The target is a DUF4124 domain-containing protein from Oxalobacteraceae: MSVALFIPVAALAQYVWLDEKGVKQYSDMPPPPSVPTARILKQPGERARPAPDSTALDSNATAPKSLAEQNAEFKKRRMEQAEKEKKAAEEARLAAEKSKHCERTRSYLRALESGERIAQTDSSGDRTFLSDEQRERELREARKLAQDCK

The starting design is a 77-residue minibinder: SALDARREFFRQFGGGSSADEGIDEAEMARQIRLLSRRDRRRAERLKRRMERNQTPRNILRYMNAYYSALHRRARRQ

Predicted complex (target, then binder):
């Protein structure tokens, strides 16, 4: 009843510190003033203070990257992800535009095959209809264009 | 004009709420200048043919070549 099942909730706490008995305390509120900063293990933001006795020990270039290097890496990853998303969105937009024009080709082909009269506007602005000979030429070309859209 | 003929064709056979959607001549010209030499030359030739003779065939040839070339370039990058 008393036990380990409560630990998952404590993992979400914003503050973690060691009390006088060395027991981890978890809270969403700052620890009491009686808790020295050296015993605060987790706090929100970048209020993490380095332990004084660890500053002289860290010369390992592999394990402890500086905060500046970590921030630069996060910014770089964010920029790379944004650029990747921008390129993917542009590819998708161009594919959609190509698909729209291919559908126009298919619509025109269907109209040619149906036998419906197809209007066109001549250079004078007058409406005319495709002749039978024009329709045959357009049909051959529309079939080729539709094939290229696959 | 060639632009008017293209808009009328799009109104009749495509697919949208507006006949002039997706036709931006300045943007198309900018994009054509960025194509490979081969694709640019083909797009320009087809554009001139469509401008001389605004048949549905010439409109479709140009527009299909344009979007196919753009899609090829985007995939290569």

The site is mostly helical. The binder's fourth helix lies along target L94, K98, H101 and T105 and reaches E141 and L145, while binder F9, F10 and F13 gather around target R104 and Y108. Nothing here is measured in a lab: the structures are computed, and each outcome is a prediction drawn from the modelled interface. Every variant is compared with the working design, the best one so far.

## Positions 13 and 75

Do F to M at position 13 and R to Q at position 75 weaken modelled binding? Binder F13, in a loop, rests against target S107, Y108, A111 and I118, while R75 only grazes target E91.

Yes, predicted binding is weaker. M13 keeps S107 and Y108 but loses A111 and I118, suggesting that a flexible chain covers this patch less well than a ring.

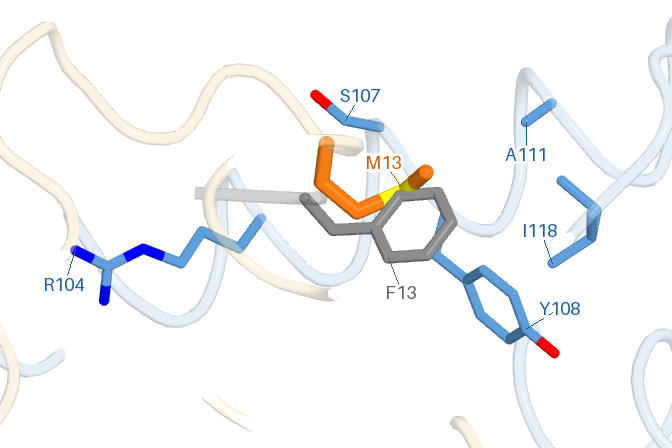
F to M at position 13, with the old side chain gray, the new one orange, and target residues including Y108, A111 and I118 blue. Throughout, dashed lines are the polar contacts of just the one model drawn; some don't hold up in repeat predictions, and the text doesn't count them.

## Positions 56 and 60

How would you characterise P to V at position 56 with L to F at position 60? Both original residues sit in the fourth helix and touch target Y108; L60 also meets target T105 and L145.

The predicted effect is unfavourable. V56 keeps Y108, and F60 trades L145 for target H101 and R104. Binder F9 loses Y108, so the larger ring may disturb neighbouring packing.

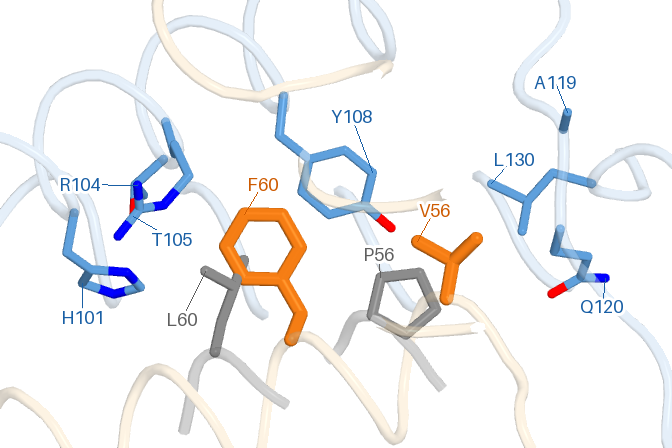
L to F at position 60 and P to V at position 56, with target H101, R104, T105 and Y108.

## Positions 13 and 75 again

Is F to N at position 13, with R to Y at position 75, an upgrade? Recall that F13 covers the patch around target Y108, and R75 hardly reaches target E91.

No, it is a predicted downgrade. N13 only brushes target S107 and Y108, and Y75 finds no stable partner. A small polar amide is probably a poor substitute for the ring.

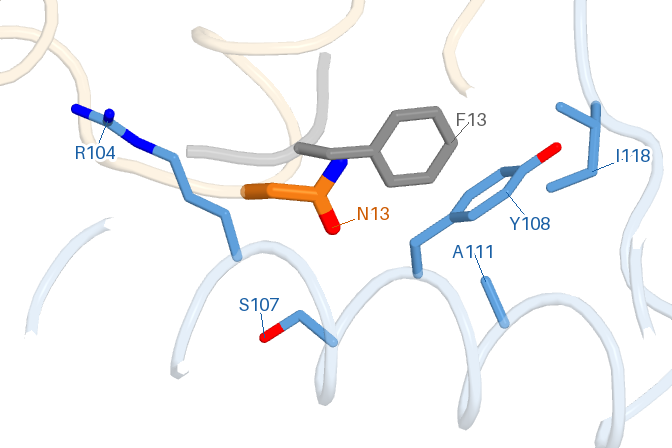
F to N at position 13, with target S107, Y108, A111 and I118.

## Positions 9 and 60

How do F to V at position 9 and L to S at position 60 compare with the working design? F9, in the first helix, touches target Y108, and L60 touches target T105, Y108 and L145.

This variant is predicted to underperform by a wide margin. It cannot be placed reliably on the target, so its contacts are unknown. Shrinking both side chains plausibly removes much of the hydrophobic support around Y108.

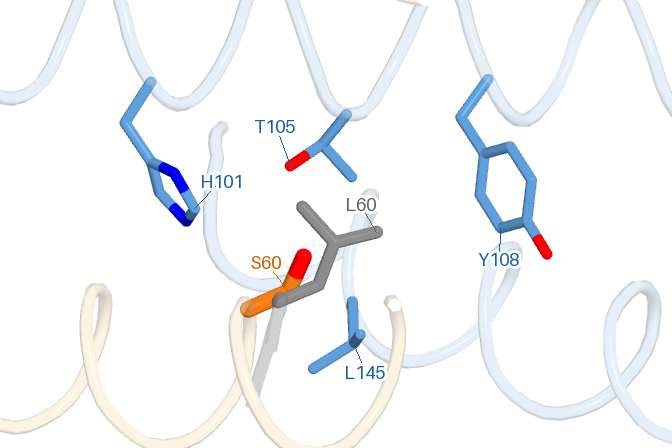
L to S at position 60, with target T105, Y108 and L145.

## Positions 14 and 26

Is a variant with G to F at position 14 and A to G at position 26 expected to bind more tightly, and so worth making? Loop residue G14 skims target R104, and A26, in the second helix, has no lasting target contact.

Probably not, as predicted binding looks unchanged. F14 settles against R104 and G26 stays uninvolved. Binder F13 loses target S107 and L60 loses target L145, which may offset the gain.

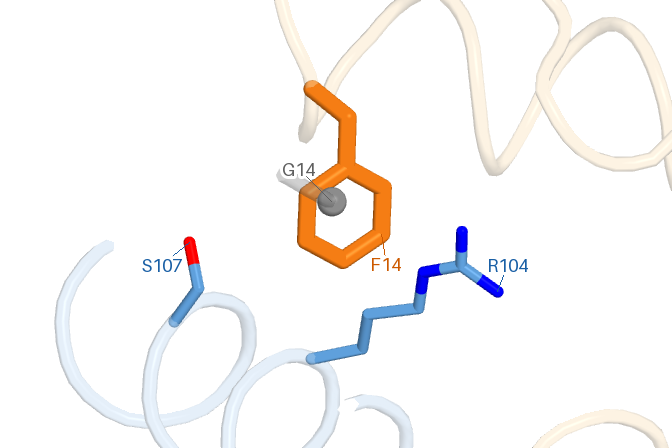
G to F at position 14, with target R104 and S107.

## Positions 56 and 63

Suppose we introduce P to W at position 56 and M to H at position 63: what happens? In the fourth helix, P56 leans on target Y108 and M63 on target H101.

Predicted binding stays about where it is, so we keep the starting design. H63 retains H101, while W56 reaches beyond Y108 to target I118, A119 and Q120. The contacts do not explain why that extra reach brings no benefit.

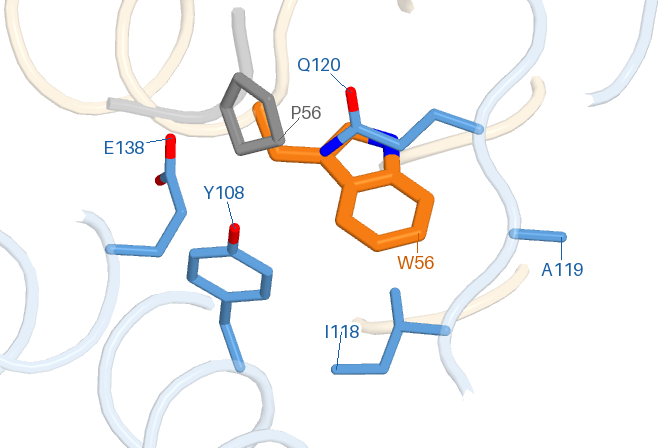
P to W at position 56, with target Y108, I118, A119 and Q120.

## Positions 54 and 70

Are Q to P at position 54 and L to R at position 70 expected to make a weaker binder? Loop residue Q54 has no regular target partner, and L70, in the fourth helix, lies against target L94.

No, the prediction is a stronger one, and both mutations enter the working design. R70 keeps L94 and forms a salt bridge with target E97, despite the positive R93 nearby. P54 meets target D122 and S123, while binder S1, A5 and E8 engage the same stretch. Either mutation, or both, could be responsible.

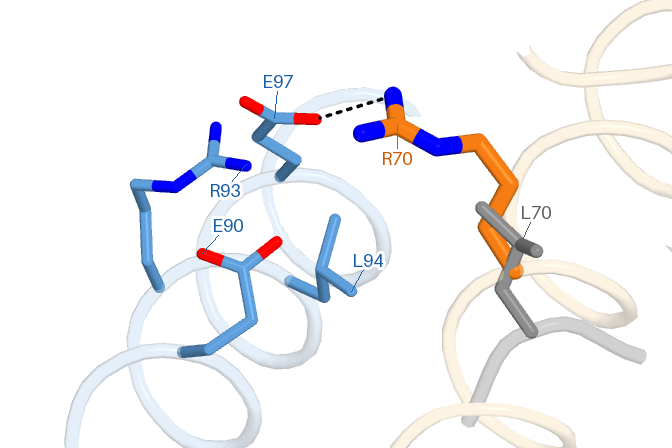
L to R at position 70, with target E90, R93, L94 and E97.

## Positions 60 and 64

What is the effect of L to V at position 60 with N to Y at position 64? L60 touches target T105, Y108 and L145; N64, a helical turn along, just reaches target H101, L145 and C149.

Modelled binding suffers. Y64 gains packing against target K98, C102, D148 and C149, but V60 lets go of Y108. The shorter side chain may cost more than the tyrosine supplies.

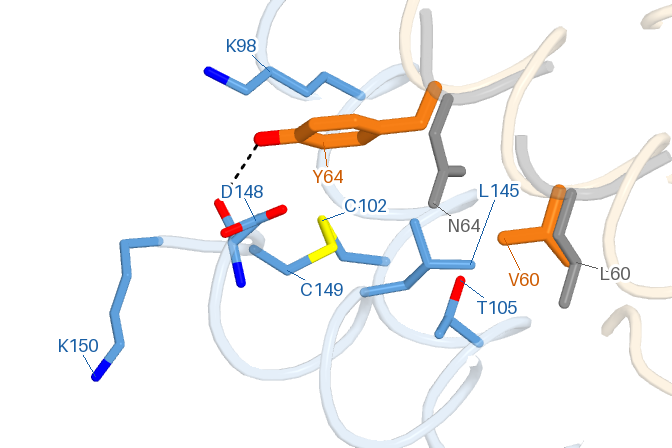
N to Y at position 64 and L to V at position 60, with target K98, C102, T105, L145 and C149.

## Positions 10 and 77

Do F to W at position 10 and Q to Y at position 77 improve on the working design? F10, in the first helix, rests on target R104, and the terminal Q77 grazes target K87.

No, the pair is a computed downgrade. W10 still rests on R104 and Y77 still grazes K87. Binder P56 and R57 lose their packing with target E138, but the local contacts offer no clear cause.

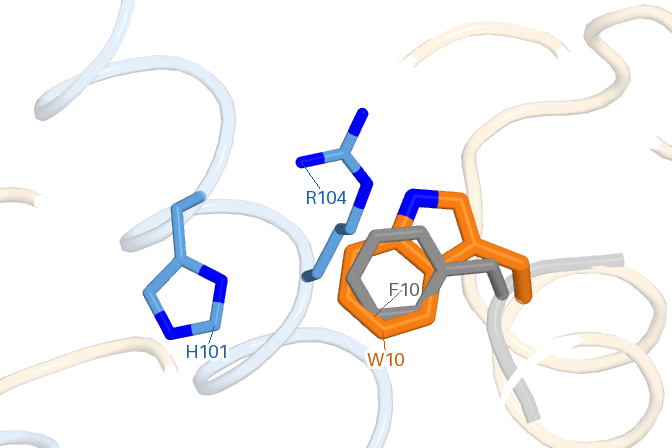
F to W at position 10, with target H101 and R104.

## Positions 64 and 70

How would you rate N to I at position 64 with R to V at position 70? N64 lightly touches target H101, L145 and C149, while R70 contacts target L94 and pairs with E97.

The variant is expected to roughly match the working design, and is not kept. I64 fits against H101 and C149; V70 holds L94 but gives up the salt bridge. A gain and a loss may be cancelling.

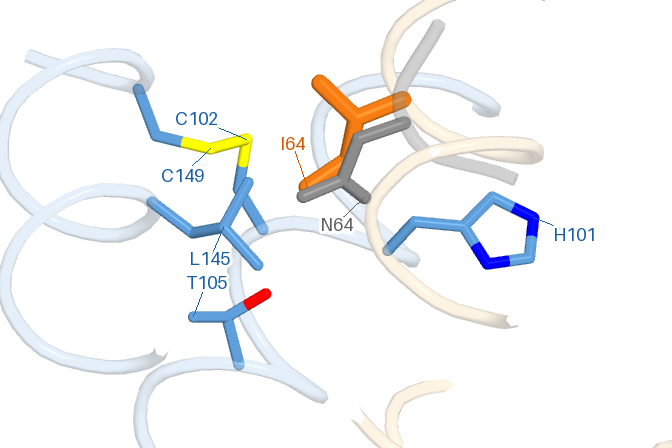
N to I at position 64, with target H101, C102, L145 and C149.

## Positions 9 and 56

If your goal is to improve predicted binding, would you synthesize F to Y at position 9 with P to E at position 56? F9 now touches target R104 and Y108, and P56 touches target Y108 and E138.

Probably not, since it is predicted to bind worse. E56 forms a salt bridge with R104, but the binder shifts, Y9 has no stable contact, and contacts with target T121 and S123 are lost. Added polarity may be unwelcome beside Y108.

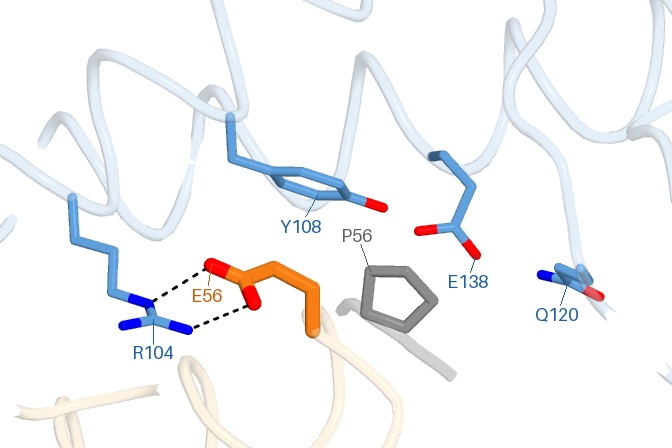
P to E at position 56, with target R104, Y108 and E138.

## Positions 57 and 64

What happens if we introduce R to V at position 57 and N to L at position 64? R57, early in the fourth helix, pairs with target E138 and touches E141, but sits near the positive R137. N64 only skims target H101, L145 and C149.

Predicted binding increases, and both mutations are carried forward. V57 keeps a backbone hydrogen bond to E138 and adds target A142, while L64 nestles among target H101, C102, L145 and C149. Relief of charge repulsion and fuller hydrophobic packing could both contribute.

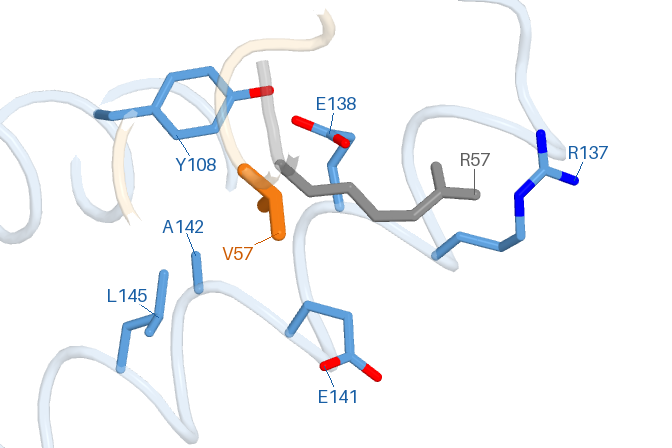
R to V at position 57, with target R137, E138, E141 and A142.

## Positions 10 and 60

Are F to D at position 10 and L to D at position 60 predicted to weaken the binder? In the current working design, F10 lies against target H101 and R104, and L60 against target R104 and T105.

Yes, modelled binding is weaker. D10 makes a salt bridge with R104, and D60 hydrogen bonds to H101 and T105. These bonds probably fail to repay the lost hydrophobic packing and the cost of stripping water from the carboxylates.

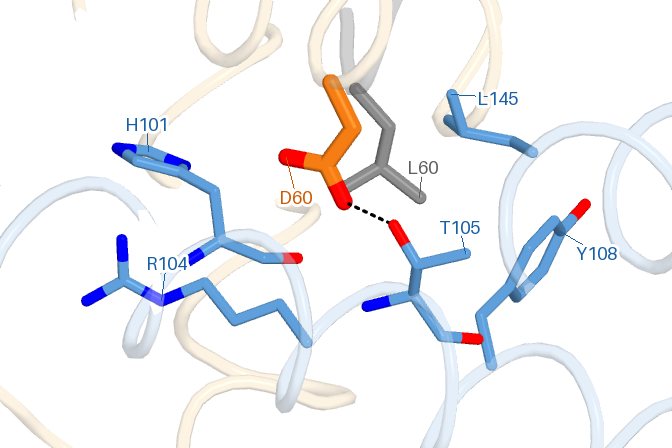
L to D at position 60, with target H101, R104 and T105.

## Positions 64 and 70 again

How would you describe the effect of L to F at position 64 with R to E at position 70? L64 sits among target H101, C102, L145 and C149, and R70 touches target L94 and now pairs with E90.

It is predicted to be unfavourable. F64 exchanges H101 and L145 for target K98 and D148, and E70 keeps L94 without the salt bridge. The ring may fit less well, and glutamate may be ill suited to its acidic neighbours.

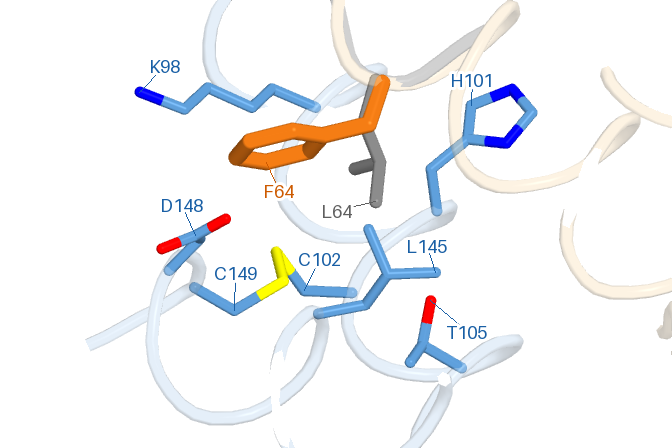
L to F at position 64, with target K98, H101, L145 and D148.

## Positions 17 and 71

Is S to G at position 17, with H to E at position 71, a step up? Loop residue S17 makes no consistent target contact; H71, in the fourth helix, touches target E91, L94 and A95.

No, it is a sideways move in the prediction, and the working design stands. G17 stays uninvolved, while E71 keeps L94 and swaps its other packing for a salt bridge with target K98, apparently an even trade.

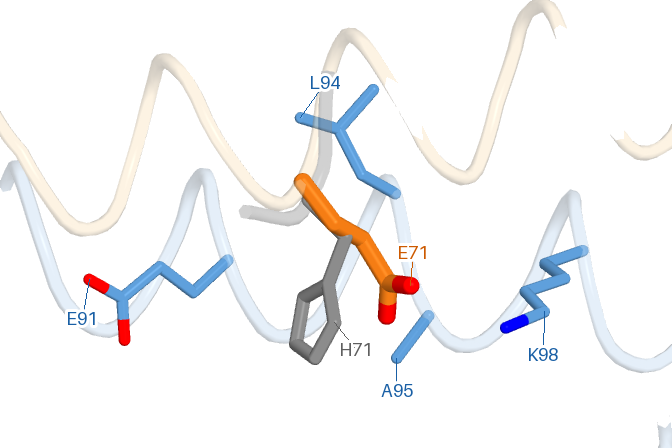
H to E at position 71, with target E91, L94, A95 and K98.

## Positions 60 and 75

How does L to Y at position 60, with R to K at position 75, measure up? L60 contacts target R104 and T105, and R75 now rests on target E91.

It is expected to underperform the working design. K75 keeps E91 and Y60 adds target Y108, but binder A5, E8 and F10 lose packing with target T121, R127 and H101, respectively. As with phenylalanine, a ring here may unsettle the first helix.

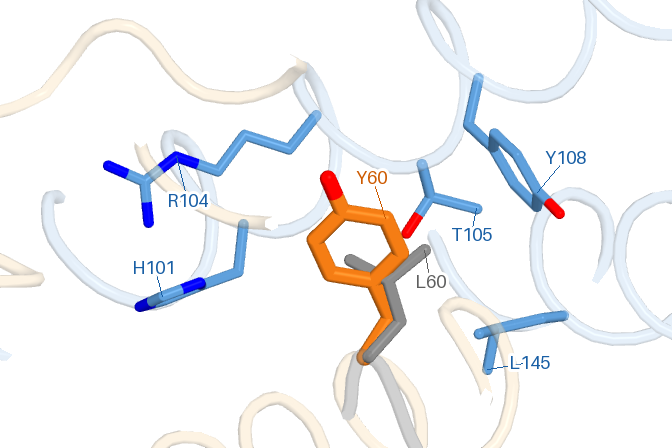
L to Y at position 60, with target R104, T105 and Y108.

## What this target wants

The best design overall is: SALDARREFFRQFGGGSSADEGIDEAEMARQIRLLSRRDRRRAERLKRRMERNPTPVNILRYMLAYYSARHRRARRQ

It carries Q to P at position 54, R to V at position 57, N to L at position 64 and L to R at position 70. Its interface is confidently modelled, and its predicted binding is far better than that of the start.

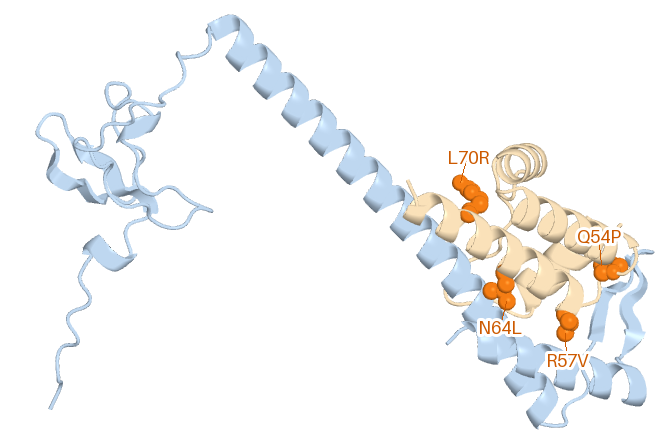
The final complex, with the target pale blue, the binder pale orange and the side chains that differ from the start as orange spheres.

Because the mutations come in pairs, preferences at single positions are inferences. The predictions favour a hydrophobic centre, with phenylalanines at binder positions 9, 10 and 13 around target R104 and Y108, and leucine at 60 against target T105. Around it, they favour proline at 54 by target S123, valine at 57 by target A142, leucine at 64 between target H101 and C149, and arginine at 70 within reach of target E90 or E97. Binder positions 14, 63 and 71 appear more tolerant.

The predictions argue against smaller, aromatic or charged replacements for binder L60, against giving up the phenylalanines, and more tentatively against a ring at 64 or an acid at 56 or 70. They favour preserving the central packing over trading it for new salt bridges or hydrogen bonds.